Designing an antibody against a transposase helix-turn-helix protein

The target is a transposase helix-turn-helix domain-containing protein from Cyanophyceae, possibly one domain of a longer chain. Its site is mostly helical, with a patch of leucines bordered by polar side chains.

Target sequence: MKSYTWAYIQKYSKQTKRLLGIDYQQLKQLIALGKLLNQNNKEKIEKTKTRINQSGSGNHPKLSEEEQIILMLIYLRHNVSFQFLGLVFQVSESTAHNIFTYLAKTF

Starting antibody Fv: VH: QVQLVQSGAEVKKPGASVKVSCKASGYTKGLYLFHWVRQAPGQGLEWMGYILLQYGLTKYNEKFKGKATMTSDTSASTAYMELSSLRSDDTAVYYCARQEISENELDYWGQGTTVTVSS VL: DIVMTQSPSTLSASVGDRVTITCKASQSISNYLAWYQQKPGKAPKLLISDASTLASGVPSRFSGSGSGTEFTLTISSLQPDDFATYFCQQSYSQRLTFGQGTKLEIK

Backbone model:
């Protein structure tokens, strides 16, 4: 089951700054940057981590690269718990925490 | 307005090195890939690689690994490409071109730097 | 590598003519195609992005179409300023490739 957070942001893109703290163009730039940095990380190290574009290894990511970045921005913008993010994104609390930790180290 | 200004033409002997610069000005915010594209005399365009200016992250066309080295100076908004062990078939015009990271196209190009390698 | 093949290699035409240049990709590239104009001794200039989006400042007589493997650049009524070499370029892959070019000459 795929999350609808990215689709919602695309449909209501004028609301991006209010919802995430950056505007839609900035979000697209951040997503593009994250994809490049994740590719670079994969070329250097293959360790058990939540990755923006991970696939095919036994732990398939539930969230797209876009949704992982939205999760991070909601955490920073609204200062909510990882348990709350787990509820919203339909992932475990520890998965939400690992996504945030990975992205924080990557950016 | 956005400008990419490249260093001047170079004449080199075989075996020498050359370092071409590309200075960006006139843009405000964003993250940009700076691509290097070569055009040998009478030939088409050949992609050599890019550098993400702010992070120094590079990707090379495999054909040019070992020949080209791309670096950047973020404080000067400048990308560099060094070509080593020059041969006569390295004679070309070398362009830098910009891609906004969230877009797909090369929207602004430098004027080109002619590198001539002759004995 | 994704091979981009343009046709024709050279095209002779008169002012006022309608001209079509074709670019074929060796695999599907969705709409990730750009067109550039290059005059002798000058850098390429962006005309079309994303197969059909006209770049800022480019005259409306230029248009692009296509998706997948086949793309066209059309100039509806040639002007003296349009005699140049035209290149397509795919960005489906991070490893960019260009078509070999189409030289548009005055008849």
């Amino acid at each position: 089951m795929k999350s609808y957070t990215w689709a919602y942001i695309q449909k209501y893109s004028k609301q991006t700054k209010r919802l995430l703290g950056i505007d839609y163009q900035q979000l697209k730039q951040l997503i593009a940057l994250g994809k490049l940095l994740n590719q670079n990380n994969k070329e250097k190290i293959e360790k058990t981590k939540t990755r923006i574009n991970q696939s095919g290894s036994g732990n398939h990511p539930k969230l797209s690269e876009e949704e992982q970045i939205i999760l991070m921005l909601i955490y920073l913008r609204h200062n909510v718990s990882f348990q709350f993010l787990g509820l919203v994104f339909q992932v475990s609390e520890s998965t939400a925490h690992n996504i945030f930790t990975y992205l924080a180290k990557t950016f | 307005q956005v400008q990419l200004v490249q260093s001047g033409a170079e004449v080199k002997k075989p075996g020498a090195s050359v370092k071409v610069s590309c200075k960006a000005s006139g843009y405000t915010k964003g993250l940009y890939l700076f691509h290097w594209v070569r055009q040998a005399p009478g030939q088409g365009l050949e992609w050599m690689g890019y550098i993400l200016l702010q992070y120094g992250l590079t990707k090379y066309n495999e054909k040019f690994k070992g020949k080209a080295t791309m670096t950047s100076d973020t404080s000067a908004s400048t990308a560099y490409m060094e070509l080593s062990s020059l041969r006569s078939d390295d004679t070309a015009v070398y362009y830098c071109a910009r891609q906004e990271i969230s877009e797909n196209e090369l929207d602004y190009w430098g004027q080109g730097t002619t590198v001539t390698v002759s004995s | 590598d994704i091979v981009m093949t343009q046709s024709p290699s050279t095209l002779s035409a008169s002012v006022g003519d309608r001209v079509t240049i074709t670019c074929k990709a060796s695999q599907s590239i969705s709409n990730y195609l750009a067109w550039y104009q290059q005059k002798p001794g000058k850098a390429p200039k962006l005309l079309i992005s994303d197969a059909s989006t006209l770049a800022s400042g480019v005259p409306s007589r230029f248009s692009g179409s296509g998706s997948g493997t086949e793309f066209t650049l059309t100039i509806s009524s040639l002007q003296p300023d349009d005699f140049a070499t035209y290149f397509c370029q795919q960005s489906y892959s991070q490893r960019l490739t260009f078509g070999q070019g189409t030289k548009l000459e005055i008849k």

All structures here are computed rather than measured, so every effect on binding is a prediction. H: and L: mark the antibody's heavy and light chains, each numbered sequentially, and residues without a prefix belong to the target. Each variant is compared with the template, the best design so far.

At the start, H:L31 in CDR-H1 rests against L33. In CDR-H2, H:Y55 covers L33 and L37, while H:L57 meets L36 and N40. In CDR-H3, H:I101 lies across Q29, A32, L33 and L36, H:E100 hydrogen-bonds to Q29, and H:S102 hydrogen-bonds to Q25.

Q: Could H:L31F weaken the interaction with the target?

A: Unlikely; it should strengthen it. Both leucine and phenylalanine lean on L33, but the aromatic ring probably offers that nonpolar side chain a broader surface. This variant becomes the template.

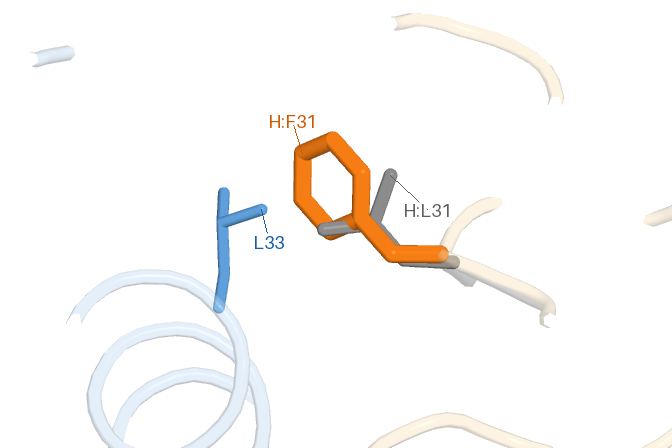
H:L31F beside target L33, with the old side chain gray, the new one orange and the target's residues blue. Only one of the repeated predictions is pictured each time, with dashes for its possible hydrogen bonds; the discussion ignores those that don't recur across predictions.

Q: Is L:Y32K, in CDR-L1, likely to strengthen binding?

A: Yes, likely. Neither tyrosine nor lysine keeps a steady hold on the target, so the contacts do not explain the gain. The change is carried forward.

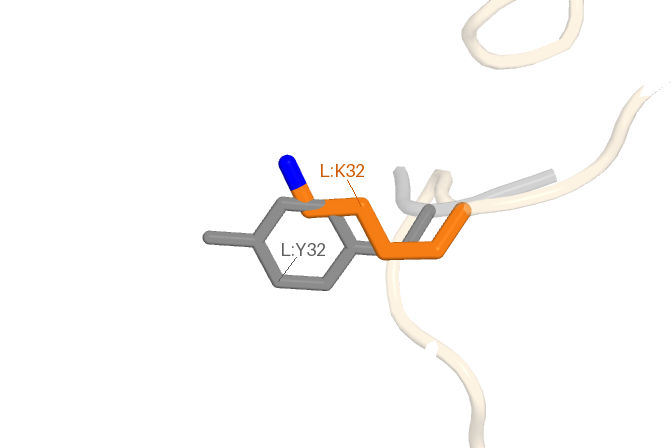
L:Y32K, with no target residue near enough to be drawn.

Q: Is the H:E100T variant a stronger binder?

A: No, it is predicted to be far weaker. Glutamate lies against Q29 and hydrogen-bonds to it, whereas threonine only grazes it. A hydrogen bond between L:Q94 and Q39 also disappears. The glutamine amide of Q29 seems better served by a carboxylate, and the template keeps its glutamate.

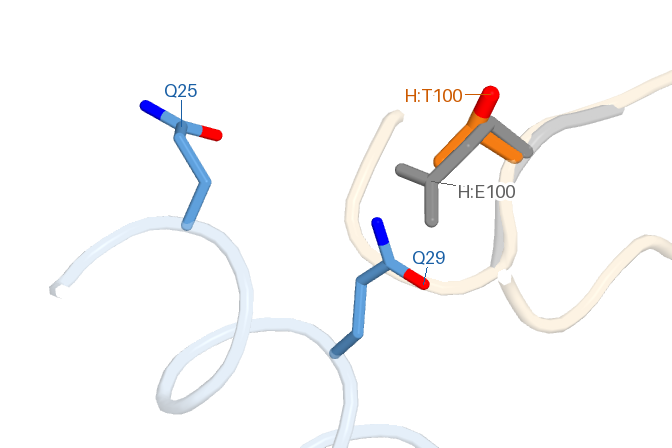
H:E100T with target Q25 and Q29.

Q: Is the H:F31A variant a poorer binder than the template?

A: Yes, it is expected to be much poorer. Phenylalanine reaches L33, while alanine makes no lasting contact. A lone methyl group is presumably too short to cover the leucine, so the ring stays.

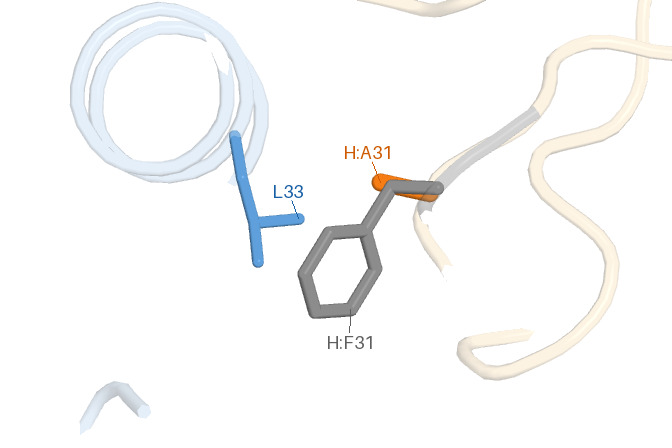
H:F31A next to target L33.

Q: What's the likely effect of H:Y55L?

A: Likely a large loss in binding. Tyrosine spans L33 and L37, but the leucine variant has no reliably modelled placement, so its contacts cannot be read. Nonpolar character alone appears insufficient here, and the change is dropped.

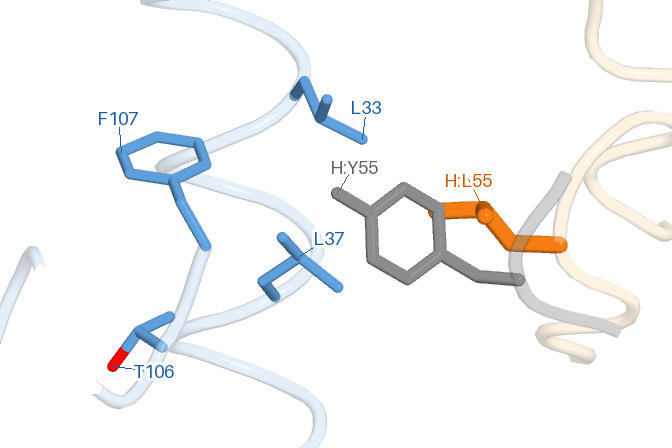
H:Y55L among target L33, L37, T106 and F107.

Q: Could H:I101N weaken the interaction?

A: Yes, it likely weakens it greatly. In the template, isoleucine sits against Q29, A32 and L33; with asparagine, the bound arrangement is uncertain. A polar amide plausibly suits this largely nonpolar spot poorly. Isoleucine is retained.

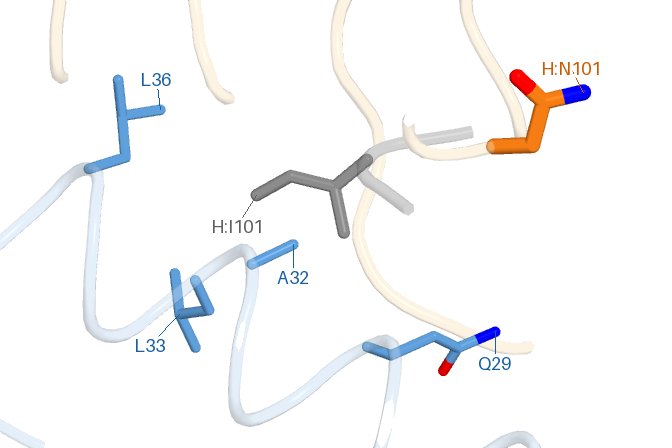
H:I101N, laid onto the template's pose, with target Q29, A32, L33 and L36.

Q: Is L:Q94D, in CDR-L3, likely to strengthen binding?

A: No, it is probably neutral. Glutamine hydrogen-bonds to Q39, and aspartate gives that up without finding a steady partner. The bond therefore seems dispensable, which suggests that losing it is not the main problem with H:E100T. The template is unchanged.

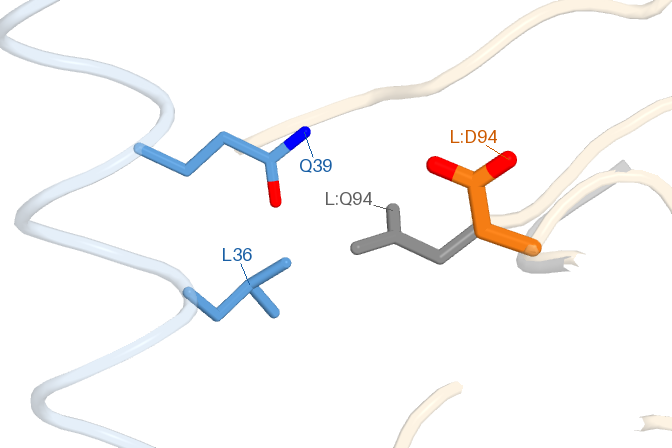
L:Q94D near target L36 and Q39.

Q: Is the H:I101M variant a stronger binder?

A: No, it is computed to be much weaker, and is set aside. Isoleucine's fit against Q29, A32 and L33 gives way to a complex too uncertain to interpret. Methionine is nonpolar but longer and more flexible. Together with the asparagine result, this suggests that isoleucine's compact, branched shape matters.

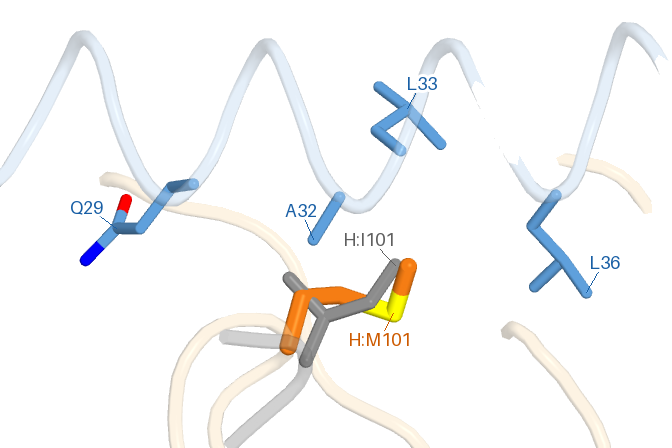
H:I101M with target Q29, A32, L33 and L36.

Q: Is the H:G30S variant a poorer binder than the template?

A: No, it is predicted to be about equivalent. This CDR-H1 glycine just brushes Q29, while serine hydrogen-bonds to it. The new bond may only repay the cost of displacing water from the polar groups. Glycine stays.

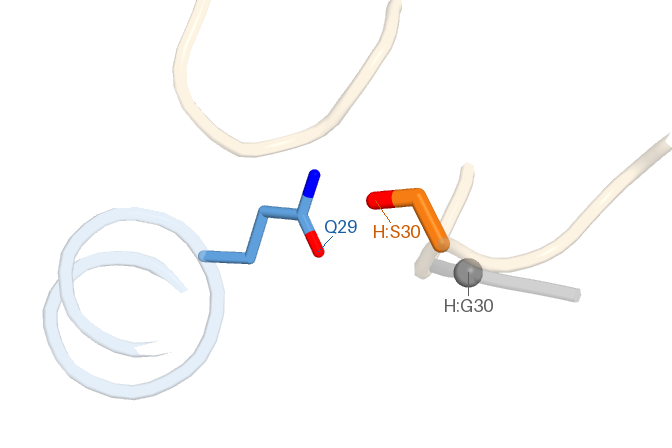
H:G30S beside target Q29.

Q: What's the likely effect of H:Y55F?

A: Likely a large loss in binding. Phenylalanine covers L33 and L37 as tyrosine does, so the contacts leave this unexplained. The missing hydroxyl is the only chemical difference and appears important, although no hydrogen bond from it to the target is seen. The template keeps tyrosine.

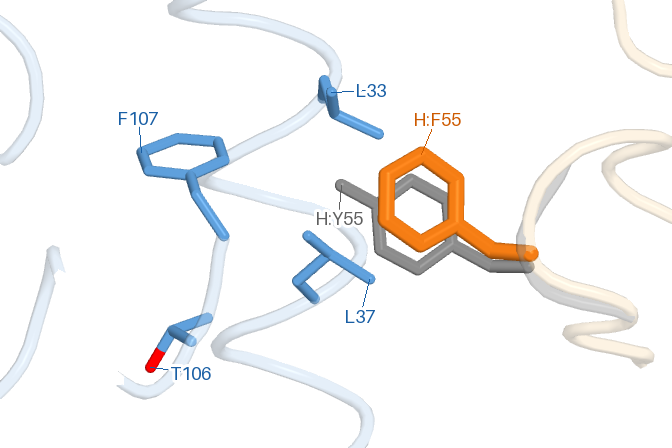
H:Y55F among target L33, L37, T106 and F107.

Q: Could H:L57Y weaken the interaction with the target?

A: Yes, it likely weakens it. In the template, this CDR-H2 leucine rests on N40. Tyrosine meets both L36 and N40 and hydrogen-bonds to Q39, so the loss comes despite added contacts. The bulkier ring may be awkward to accommodate, and it is not adopted.

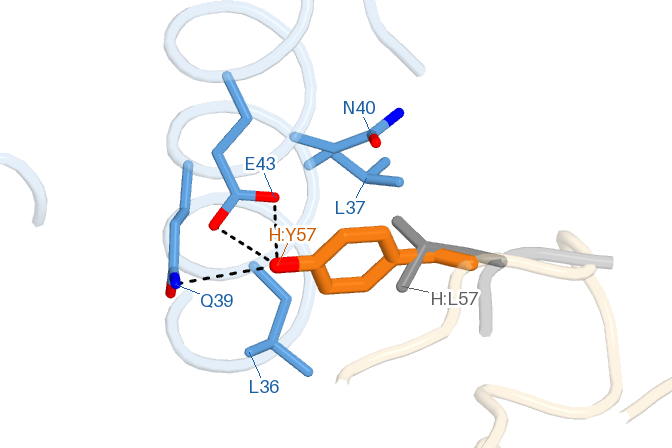
H:L57Y with target L36, L37, Q39, N40 and E43.

Q: Is H:F31Y likely to strengthen binding?

A: No, it is probably neutral. Either ring lies against L33, and the hydroxyl finds no new partner. The aromatic surface seems to be what counts. Phenylalanine remains in the template.

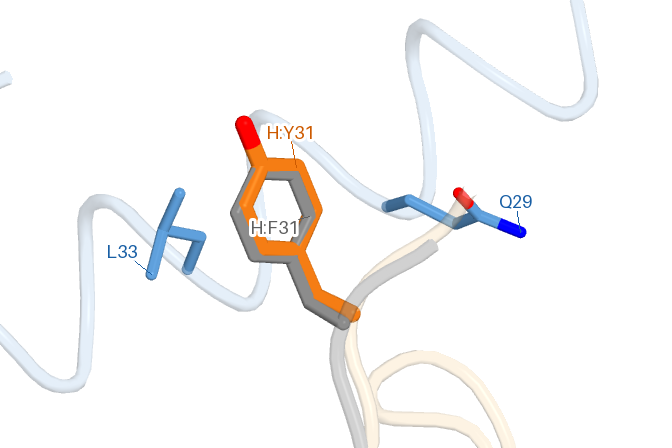
H:F31Y near target Q29 and L33.

Q: Is the H:E100D variant a stronger binder?

A: Yes, it is predicted to be stronger. Aspartate preserves glutamate's packing and hydrogen bonding with Q29 and also hydrogen-bonds to Q25. Elsewhere, a backbone hydrogen bond now links H:F31 with Q29, and H:E103 forms a salt bridge with K28. The shorter side chain may let the loops settle closer while keeping the carboxylate that threonine lacks. This variant becomes the template.

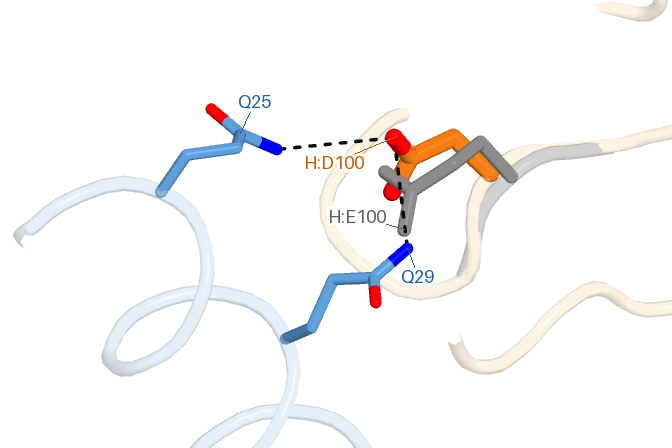
H:E100D with target Q25 and Q29.

Q: Is the H:F31L variant a poorer binder than this template?

A: Yes, it is expected to be poorer. Leucine keeps the backbone hydrogen bond to Q29 and the contact with L33. It also presses against Q29, and a salt bridge appears between H:K59 and E43. These contacts do not account for the loss, but it agrees with the earlier preference for a ring, which is retained.

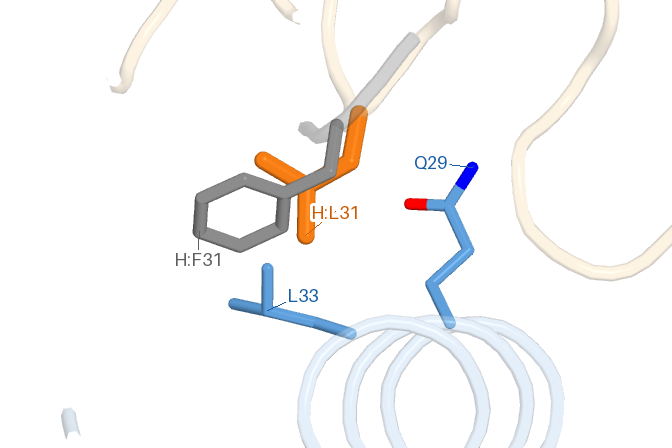
H:F31L beside target Q29 and L33.

Q: What's the likely effect of H:Y32T?

A: Likely a loss in binding. This CDR-H1 tyrosine only skims Q29, and threonine has no consistent target contact. However, H:D100 loses its hydrogen bond to Q25, so the ring may help position CDR-H3. Tyrosine stays.

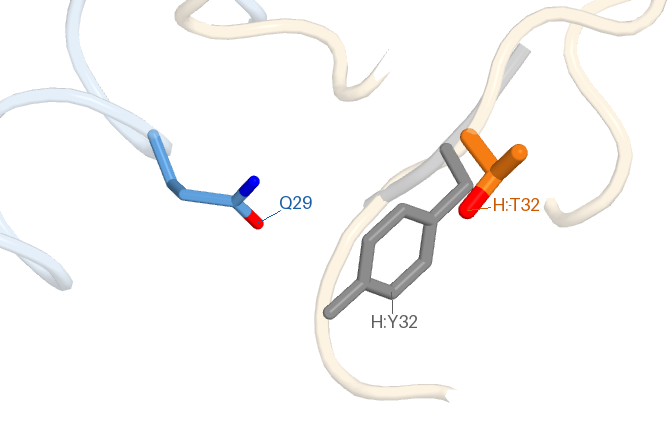
H:Y32T near target Q29.

The best design overall is H:L31F + L:Y32K + H:E100D. It is predicted to bind far better than the start, and its interface is modelled with confidence.

Final sequence: VH: QVQLVQSGAEVKKPGASVKVSCKASGYTKGFYLFHWVRQAPGQGLEWMGYILLQYGLTKYNEKFKGKATMTSDTSASTAYMELSSLRSDDTAVYYCARQDISENELDYWGQGTTVTVSS VL: DIVMTQSPSTLSASVGDRVTITCKASQSISNKLAWYQQKPGKAPKLLISDASTLASGVPSRFSGSGSGTEFTLTISSLQPDDFATYFCQQSYSQRLTFGQGTKLEIK

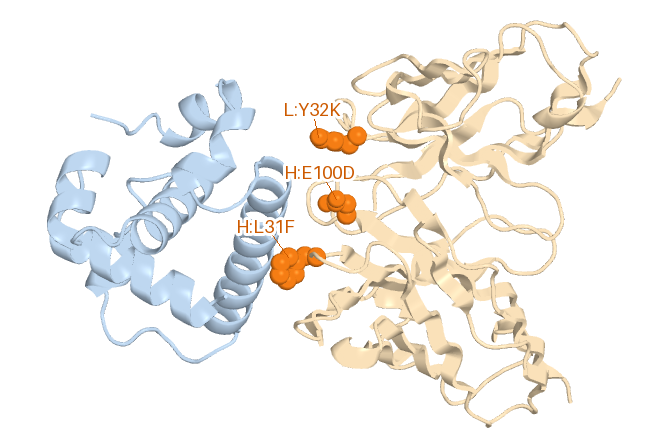
The whole final complex, with the target pale blue, the antibody pale orange and the side chains that differ from the start as orange spheres.

Against this target, the predictions favor heavy-chain loops that cover the leucine patch with particular shapes: phenylalanine or tyrosine at H:31 against L33, tyrosine at H:55 across L33 and L37, and isoleucine at H:101 against Q29, A32 and L33. Beside L36 and N40, they prefer leucine to tyrosine at H:57. Along the polar border, they favor a carboxylate at H:100, preferably aspartate bonding to Q25 and Q29, accompanied by H:S102 at Q25 and H:E103 at K28. Tyrosine at H:32 and lysine at L:32 are also preferred, despite little or no direct contact.

The predictions argue against smaller side chains at H:31, threonine at H:32 or H:100, and even mild-looking replacements at H:55 and H:101. An added hydrogen bond or salt bridge does not by itself ensure better predicted binding.